Biochemist: The target is a pseudouridine synthase from Gammaproteobacteria, possibly a single domain of it: MSDVRYPALLRALQELKQQMQQQDLWSQVAPSEKALASTQPFCVDTLEFEQWLQFVMVPTFMRMMEQNLALPNQCDISPMAQHMWQQRYDTVQQQIKRIDTLISSGS

The starting antibody Fv is: VH: EVQLLESGGGLVQPGGSLRLSCAASGFAFDLYNMAWVRQAPGKGLEWVSLLKNIADATYYADSVKGRFTISRDNSKNTLFLQMNRLRVEDTAVYFCVRLNPFTGDPSDLWGRGTLVTVSS VL: DIQMTQSPSTLSASVGDRVTMTCRASQTIYFFLAWYQQKPGKAPKLLIYQASKLQSGIPSRFSGSGSGTEFTLTISSLQPDDVATYYCQQYYDLYTFGLGTKVEIK

Predicted starting complex, target first:
Amino acid sequence: MSDVRYPALLRALQELKQQMQQQDLWSQVAPSEKALASTQPFCVDTLEFEQWLQFVMVPTFMRMMEQNLALPNQCDISPMAQHMWQQRYDTVQQQIKRIDTLISSGS
Amino acid sequence: EVQLLESGGGLVQPGGSLRLSCAASGFAFDLYNMAWVRQAPGKGLEWVSLLKNIADATYYADSVKGRFTISRDNSKNTLFLQMNRLRVEDTAVYFCVRLNPFTGDPSDLWGRGTLVTVSS
Amino acid sequence: DIQMTQSPSTLSASVGDRVTMTCRASQTIYFFLAWYQQKPGKAPKLLIYQASKLQSGIPSRFSGSGSGTEFTLTISSLQPDDVATYYCQQYYDLYTFGLGTKVEIK
């Protein structure tokens, strides 16, 4: 069942990638599968926050859309971004807030 | 409709086995982390097992490690808990719980629970 | 293993009272703390996640605060529908629940 949020989410994810690339936060090297299997939230014990965005969050949303599946109704990534980056990478944090708002408005 | 429905509970003798099922519908089952949580009568909540959406990543509370096995069948959108060598202290309502697919935040999607009674 | 200590175990208050209960973690869990409401015979209902974020559909009289090792759930004006047991849960390193706070109307 497709979700009406797909077009806006795809746009937000593409803009997030562009902003992360401009800030040197987008890596060419993927983390190990062990690192990705962390049981801690945001994989805080094994990944940098930008790695979590690139290799966990983005691919998960992309797979949901590719499979035409329902998106979640809750998303609160911004508190972690503020914790890790404070006032740095404002344009990236802005896109994270867009994604949070978009996903959390679905109900 | 997004929902979880547990089944397979019942009365079993100490040392026996039961297999619980949790039928999921209305969401991308294979992309979500899933868990079992139990509650003994009149007691609090206890985490039992976690299945990460990476298919080979399973985790267990110390109290059940080596006796319980969590698994899933994505073709049937069903989560399982195989419970072996059951003890009286395993008596509880067992809840199936869907977790956030990536942040680790809890979700508000719990099944109604299924009662397991271990009694001689 | 992260232990969660929840207090008080039972709390009795009048309708309209401000009600506060606490949860202490044995080590820092940052803000990875959830609060649940459970009524007899029902599955727990998520109220608060990330220590202070209100779950969709939960009345605004519920609020959460804290970080690190100390956390508080507050009901600003207790209603009869709020009679229940409340559990905190850490989700920083696997999961641990507190033993619960039972809220009663006087």
């Amino acid at each position: 069942m497709s979700d009406v949020r797909y077009p806006a989410l795809l746009r937000a994810l593409q803009e997030l990638k562009q902003q992360m690339q401009q800030q040197d936060l987008w890596s060419q090297v993927a983390p190990s599968e062990k690192a990705l299997a962390s049981t801690q939230p945001f994989c805080v014990d094994t990944l940098e926050f930008e790695q979590w965005l690139q290799f966990v969050m983005v691919p998960t949303f992309m797979r949901m859309m590719e499979q035409n599946l329902a998106l979640p109704n809750q998303c609160d990534i911004s508190p972690m971004a503020q914790h890790m980056w404070q006032q740095r990478y404002d344009t990236v944090q802005q896109q994270i807030k867009r994604i949070d708002t978009l996903i959390s408005s679905g109900s | 409709e997004v929902q979880l429905l547990e089944s397979g509970g019942g009365l079993v003798q100490p040392g026996g086995s039961l297999r619980l099922s949790c039928a999921a519908s209305g969401f991308a089952f294979d992309l979500y982390n899933m868990a079992w949580v139990r509650q003994a009568p009149g007691k609090g909540l206890e985490w039992v097992s976690l299945l990460k959406n990476i298919a080979d990543a399973t985790y267990y509370a110390d109290s059940v490690k080596g006796r319980f096995t969590i698994s899933r069948d994505n073709s049937k959108n069903t989560l399982f808990l195989q419970m072996n060598r059951l003890r009286v202290e395993d008596t509880a309502v067992y809840f199936c719980v869907r977790l956030n697919p990536f942040t680790g935040d809890p979700s508000d999607l719990w099944g109604r629970g299924t009662l397991v009674t271990v009694s001689s | 293993d992260i232990q969660m200590t929840q207090s008080p175990s039972t709390l009795s208050a009048s309708v309209g009272d401000r009600v506060t209960m606490t949860c202490r973690a044995s080590q820092t869990i940052y803000f990875f703390l959830a609060w649940y409401q459970q009524k007899p015979g029902k599955a727990p209902k998520l109220l608060i996640y990330q220590a202070s974020k209100l779950q969709s559909g939960i009345p605004s009289r519920f609020s959460g605060s804290g970080s690190g090792t100390e956390f508080t759930l507050t009901i600003s004006s207790l209603q009869p529908d709020d009679v229940a047991t409340y559990y905190c849960q850490q989700y920083y390193d696997l999961y641990t629940f507190g033993l619960g706070t039972k809220v009663e109307i006087k």

Structural biologist: Every structure and effect here is computed, and none rests on a binding measurement.

Biochemist: Numbering each chain sequentially, what does LC Q50V in CDR-L2 do?

Structural biologist: Predicted affinity rises, and this mutant becomes the template. Valine gives up the glutamine's hydrogen bond to the target's Asp76 backbone and makes no steady contact, so any benefit is probably indirect. CDR-H3 trades contacts: HC Asn100 now bonds to the backbone of target Gln74 and HC Phe102 reaches Met64, while HC Pro101 leaves Thr60 and Met64.

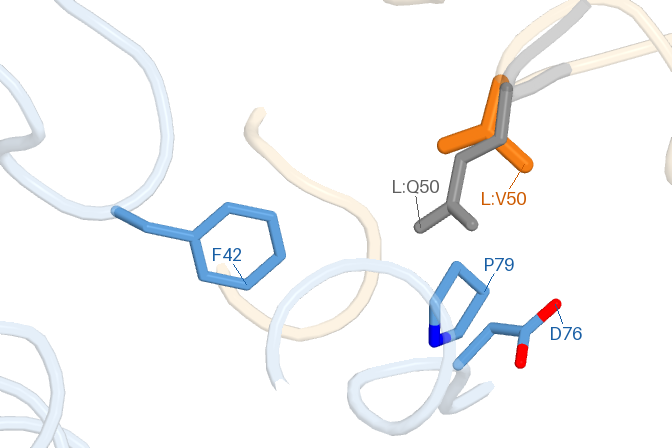
LC Q50V, with the old side chain gray, the new one orange, and target Phe42, Asp76 and Pro79 blue. Dashes in these pictures mark polar contacts in a single prediction; the text follows the consensus of the predictions, so the two can differ.

Biochemist: And LC F32V, in CDR-L1?

Structural biologist: A large predicted loss. The phenylalanine lies against target Pro41 and Phe42, and with valine the complex has no reliable pose. A small branched side chain presumably cannot cover those rings.

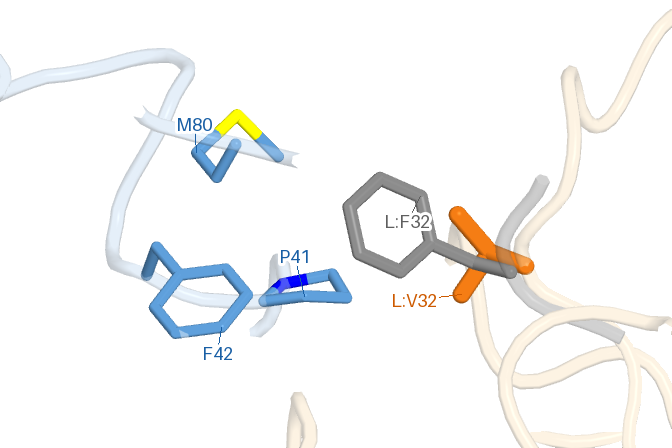
LC F32V beside target Pro41, Phe42 and Met80.

Biochemist: What about HC N100W, in CDR-H3?

Structural biologist: The modelled interaction gets weaker. Tryptophan keeps a hydrogen bond to the target's Gln74 backbone and adds packing there, but HC Phe102 loses Met64 and Pro72 while gaining Trp52. The bulky indole may unseat its neighbor.

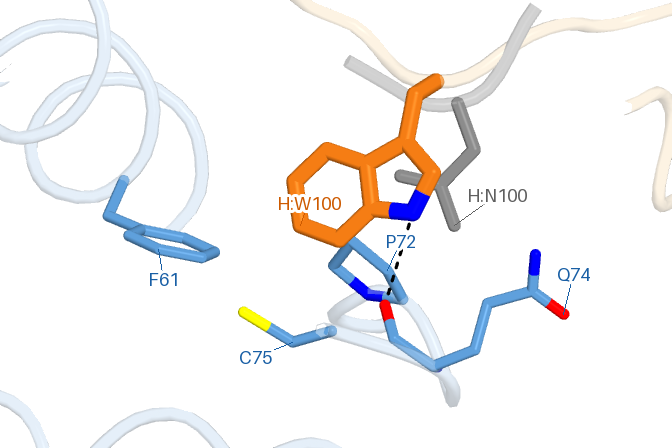
HC N100W with target Phe61, Pro72, Gln74 and Cys75.

Biochemist: How does LC F32L fare?

Structural biologist: Predicted affinity falls sharply, again with no dependable pose. Leucine is larger than valine and also hydrophobic, which suggests that target Pro41 and Phe42 need a flat aromatic face.

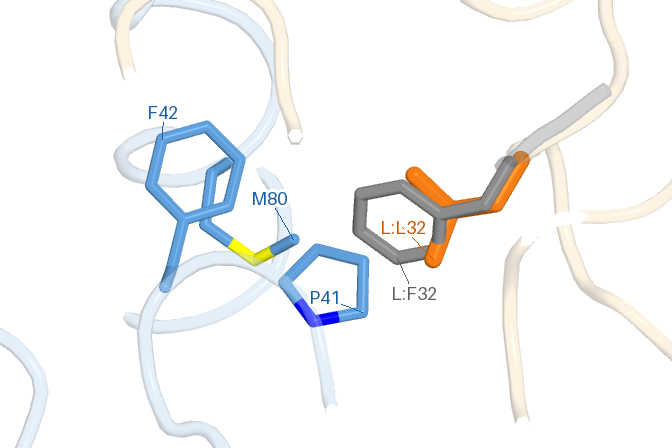
LC F32L near target Pro41, Phe42 and Met80.

Biochemist: What happens with HC P101V and LC L54F together?

Structural biologist: There is a predicted gain, and both enter the template. In CDR-H3, valine grazes target Phe42 and Trp52 as proline did, and also Val56. In CDR-L2, position 54 only brushes Gln74 either way. Elsewhere, LC Tyr30 picks up target His83 and LC Phe31 picks up Pro79. Removing proline might let the loop settle, but neither substitution can be credited alone.

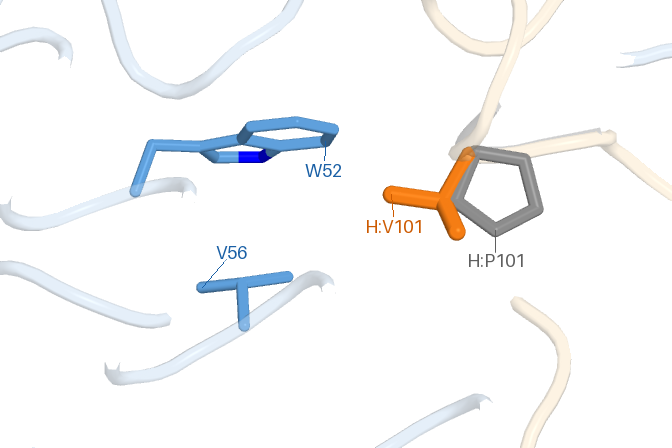
HC P101V with target Trp52 and Val56.

Biochemist: And HC K52Q, in CDR-H2?

Structural biologist: The modelled interaction gets much weaker. Lysine rests on target Ala37 and hydrogen-bonds to the Ser38 backbone. Glutamine bonds to both backbones but loses the packing, and HC Ile54 comes off Leu36. Lysine's long aliphatic stem, and perhaps its charge near the carbonyls at a helix end, seem worth more than the added bond.

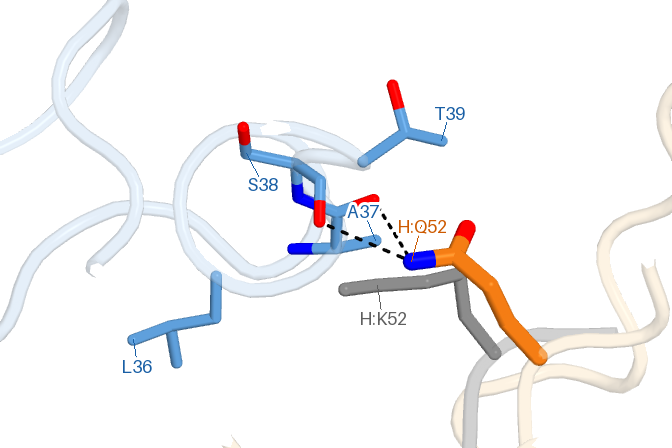
HC K52Q alongside target Leu36, Ala37, Ser38 and Thr39.

Biochemist: What does the reversion LC V50Q do?

Structural biologist: It brings a large predicted loss. Valine only skims target Pro79, and glutamine recovers the bond to the Asp76 backbone, but the pose shifts. HC Asp30 loses its bond to target Gln67, HC Asn100 its bond to Gln74, and HC Phe102 its contact with Met64. Those losses probably outweigh the local repair.

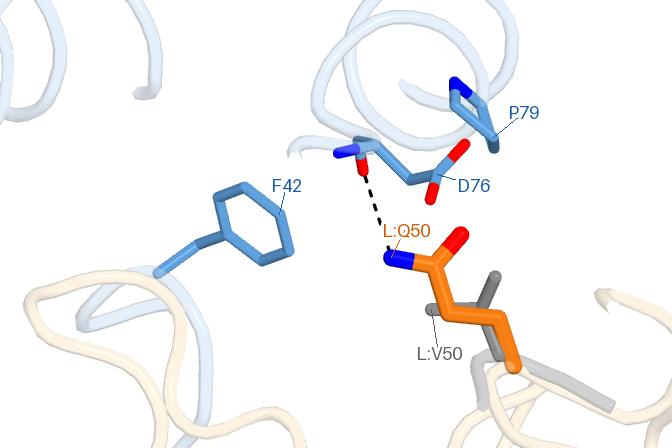
LC V50Q with target Phe42, Asp76 and Pro79.

Biochemist: How about HC Y32F/N100S?

Structural biologist: Predicted affinity drops steeply. In CDR-H1, phenylalanine sits on target Met64 just as tyrosine did. Serine, shorter than asparagine, loses the Gln74 backbone bond, and the bond from HC Asp30 to Gln67 also goes, though packing is gained and lost elsewhere. I suspect the serine, but the missing tyrosine hydroxyl could contribute.

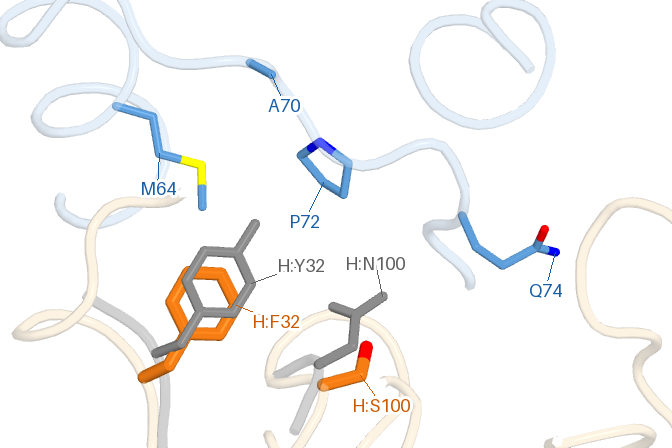
HC Y32F/N100S with target Met64, Ala70, Pro72 and Gln74.

Biochemist: And HC L31I with LC F54L?

Structural biologist: The result is a large predicted loss. In CDR-H1, isoleucine keeps leucine's contacts with target Arg63 and Met64 and adds Thr60, yet neighboring HC Asp30 lets go of Gln67. LC position 54 remains marginal to Gln74. Branching near the backbone may disturb CDR-H1, though the pair cannot be disentangled.

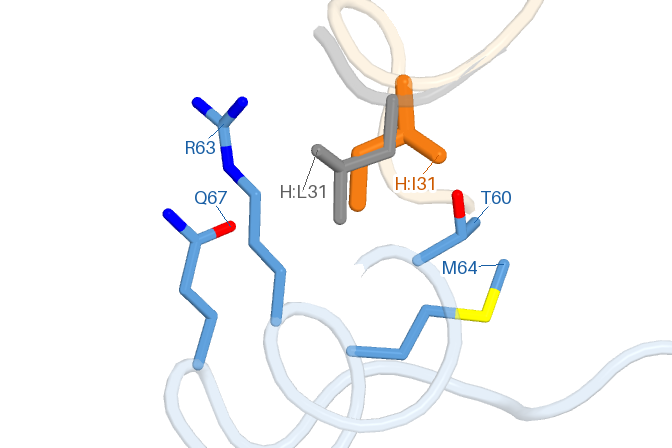
HC L31I against target Thr60, Arg63, Met64 and Gln67.

Biochemist: What about HC L31F alone?

Structural biologist: The modelled interaction becomes far weaker. The ring extends beyond target Arg63 and Met64 to Gln67 and Leu69, and the pose moves. HC Asp30 loses both its salt bridge to Arg63 and its bond to Gln67, and HC Tyr32 leaves Met64. The extra packing appears to displace more valuable contacts.

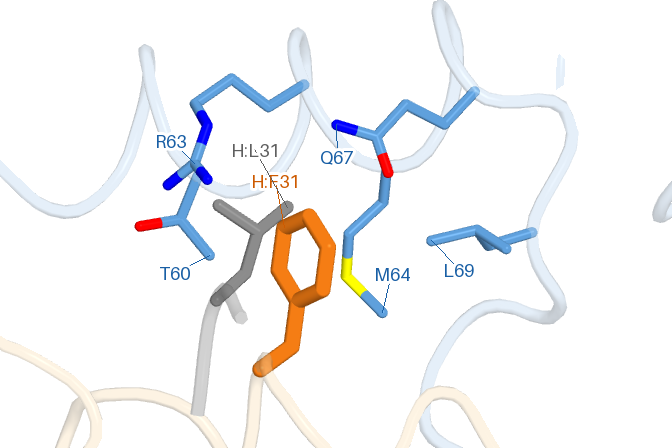
HC L31F with target Thr60, Arg63, Met64, Gln67 and Leu69.

Biochemist: What does LC S56A do, in CDR-L2?

Structural biologist: Predicted affinity is essentially unchanged, so the template keeps serine. Serine lightly touches target Asn73 and Gln74, and alanine just Gln74. The hydroxyl seems to add little here.

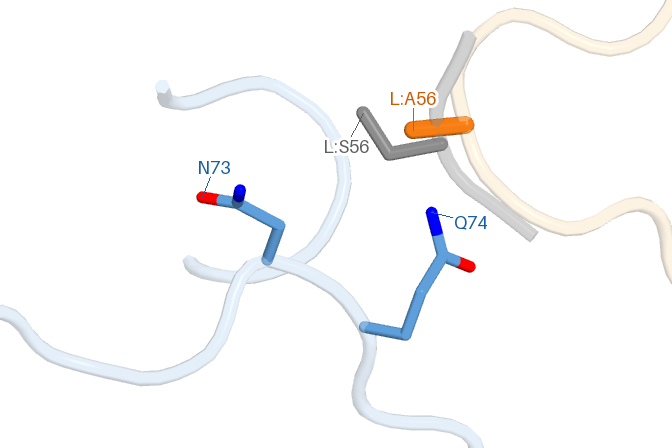
LC S56A near target Asn73 and Gln74.

Biochemist: And HC L31W?

Structural biologist: Predicted affinity falls a long way. Like phenylalanine, tryptophan spreads onto target Gln67 and Leu69, and HC Asp30 is parted from Arg63 and Gln67. Every replacement of HC Leu31 so far costs the Gln67 bond, suggesting that leucine's shape leaves its neighbor well placed.

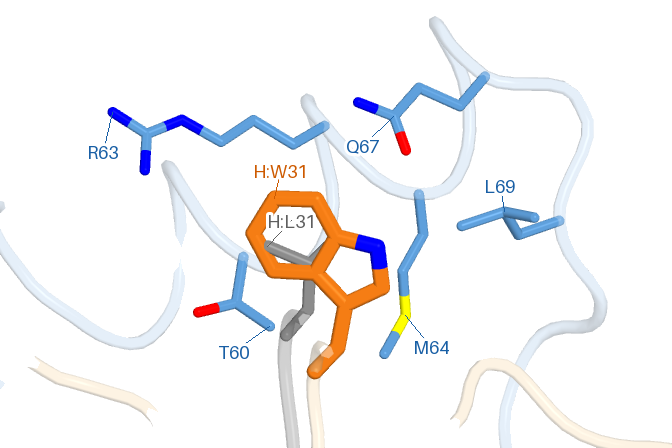
HC L31W with target Thr60, Arg63, Met64, Gln67 and Leu69.

Biochemist: What about LC Y49K, in the framework?

Structural biologist: A large predicted loss, with no trustworthy pose. Tyrosine both packs against and hydrogen-bonds to target Gln74 and Asp76. Lysine could in principle pair with the aspartate, but a flexible chain probably cannot replace that rigid, polar-tipped ring.

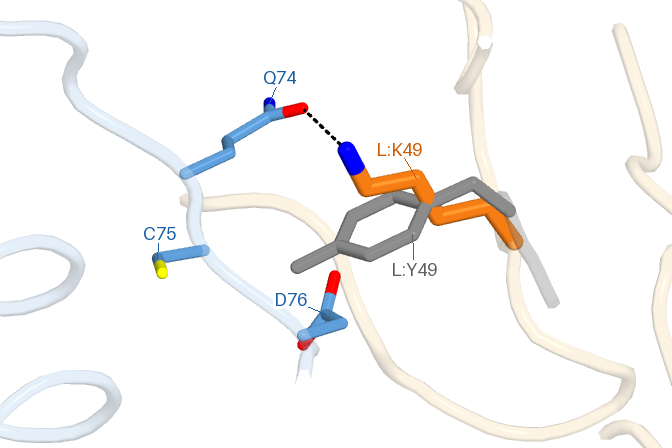
LC Y49K beside target Gln74, Cys75 and Asp76.

Biochemist: How does HC L50K fare, in CDR-H2?

Structural biologist: The modelled interaction stays about the same, and leucine is retained. Either side chain only grazes target Thr39. HC Lys52 gains a bond to the target's Leu36 backbone while HC Ile54 loses Ala37, changes that may cancel.

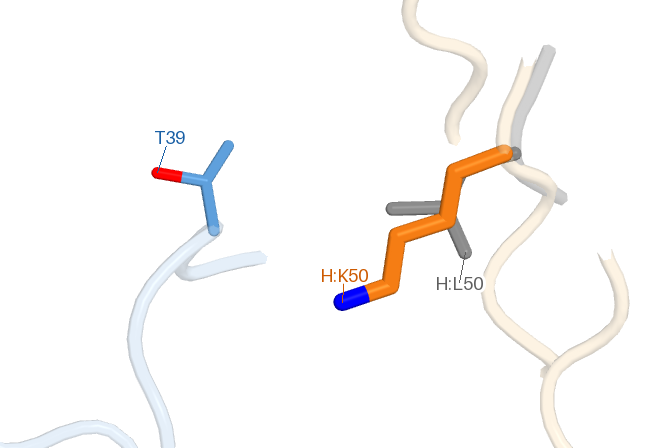
HC L50K near target Thr39.

Biochemist: And HC D105N, in CDR-H3?

Structural biologist: The modelled interaction gets stronger, and the template takes the asparagine. Aspartate has no steady target contact, asparagine just brushes Pro41, and LC Tyr30 loses His83, so contacts do not explain it. Removing a charge near the nonpolar proline may lower the cost of shedding water.

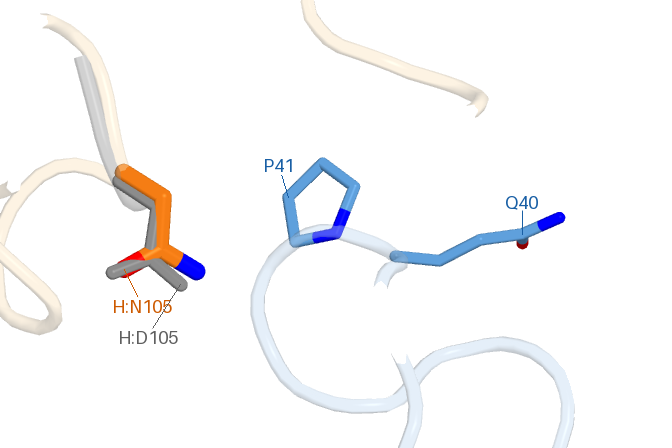
HC D105N with target Gln40 and Pro41.

Biochemist: What happens with HC F102T?

Structural biologist: Predicted affinity falls heavily. This CDR-H3 phenylalanine nestles among target Met57, Thr60, Phe61, Met64, Pro72 and Cys75. Threonine keeps the backbone-to-backbone bond with Asp76 and adds a bond to the Gln74 backbone, but packs only against Phe61 and Cys75. It likely leaves much of a hydrophobic pocket empty.

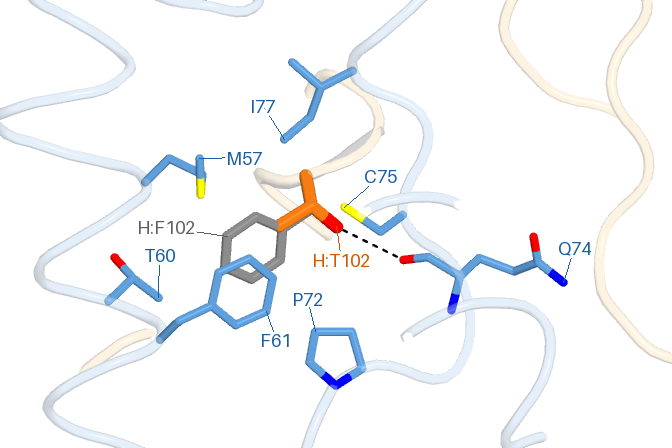
HC F102T amid target Met57, Thr60, Phe61, Pro72, Gln74, Cys75 and Ile77.

Biochemist: And LC V50Q on the present template?

Structural biologist: This time it gives a predicted gain and is kept. Where valine has no steady contact, glutamine bonds to the target's Asp76 backbone, and LC Tyr49 gains a bond to Asp76 too, while LC Phe31 loses His83. The earlier heavy-chain losses do not recur. The two templates differ only by HC D105N, so glutamine's value may depend on that residue, or on variability in the modelled pose.

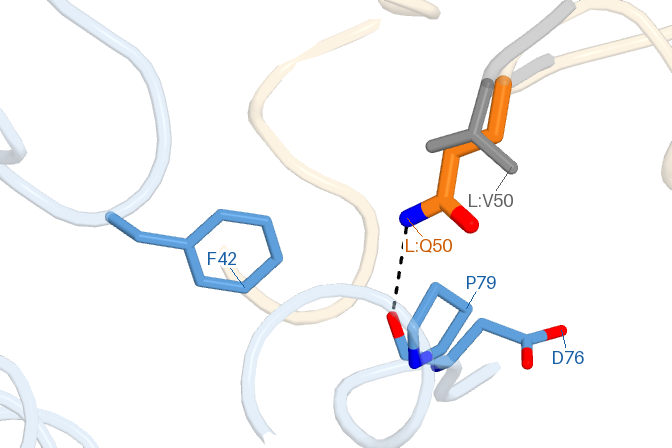
LC V50Q beside target Phe42, Asp76 and Pro79.

Biochemist: Which design comes out best overall?

Structural biologist: That mutant, which carries HC P101V/D105N and LC L54F, with LC Gln50 restored. Its modelled interaction is far stronger than the starting design's, and its interface is confidently predicted.

Its sequence is: VH: EVQLLESGGGLVQPGGSLRLSCAASGFAFDLYNMAWVRQAPGKGLEWVSLLKNIADATYYADSVKGRFTISRDNSKNTLFLQMNRLRVEDTAVYFCVRLNVFTGNPSDLWGRGTLVTVSS VL: DIQMTQSPSTLSASVGDRVTMTCRASQTIYFFLAWYQQKPGKAPKLLIYQASKFQSGIPSRFSGSGSGTEFTLTISSLQPDDVATYYCQQYYDLYTFGLGTKVEIK

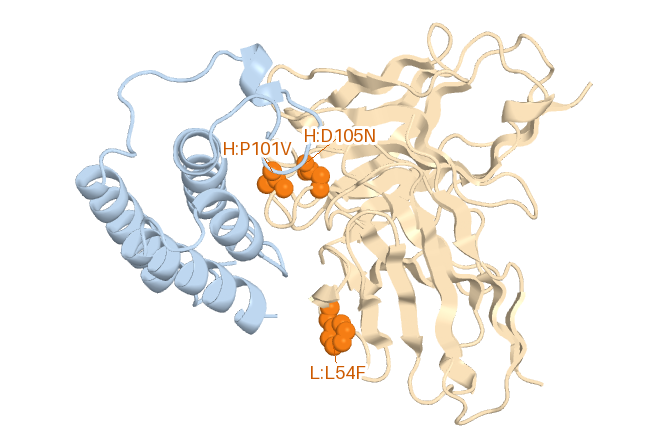
The final complex, with the target pale blue, the binder pale orange, and side chains that differ from the start as orange spheres.

Biochemist: So what does this target want from a binder?

Structural biologist: The predictions favor aromatic rings at HC Phe102, in the pocket around target Phe61 and Met64, at LC Phe32, over Pro41 and Phe42, and at LC Tyr49, against Gln74 and Asp76. They favor HC Leu31 beside an Asp30 free to reach target Arg63 and Gln67, the long HC Lys52 at Ala37 and Ser38, and a modest amide at HC 100 for the Gln74 backbone.

At the margins, they prefer neutral asparagine at HC 105 and, as a pair, HC Val101 with LC Phe54. Glutamine at LC 50 helps only in some contexts, while HC 50 and LC 56 tolerate the substitutions tried. The predictions argue against shrinking the anchoring rings, adding bulk at HC 31 or 100, and trading good packing for an extra hydrogen bond.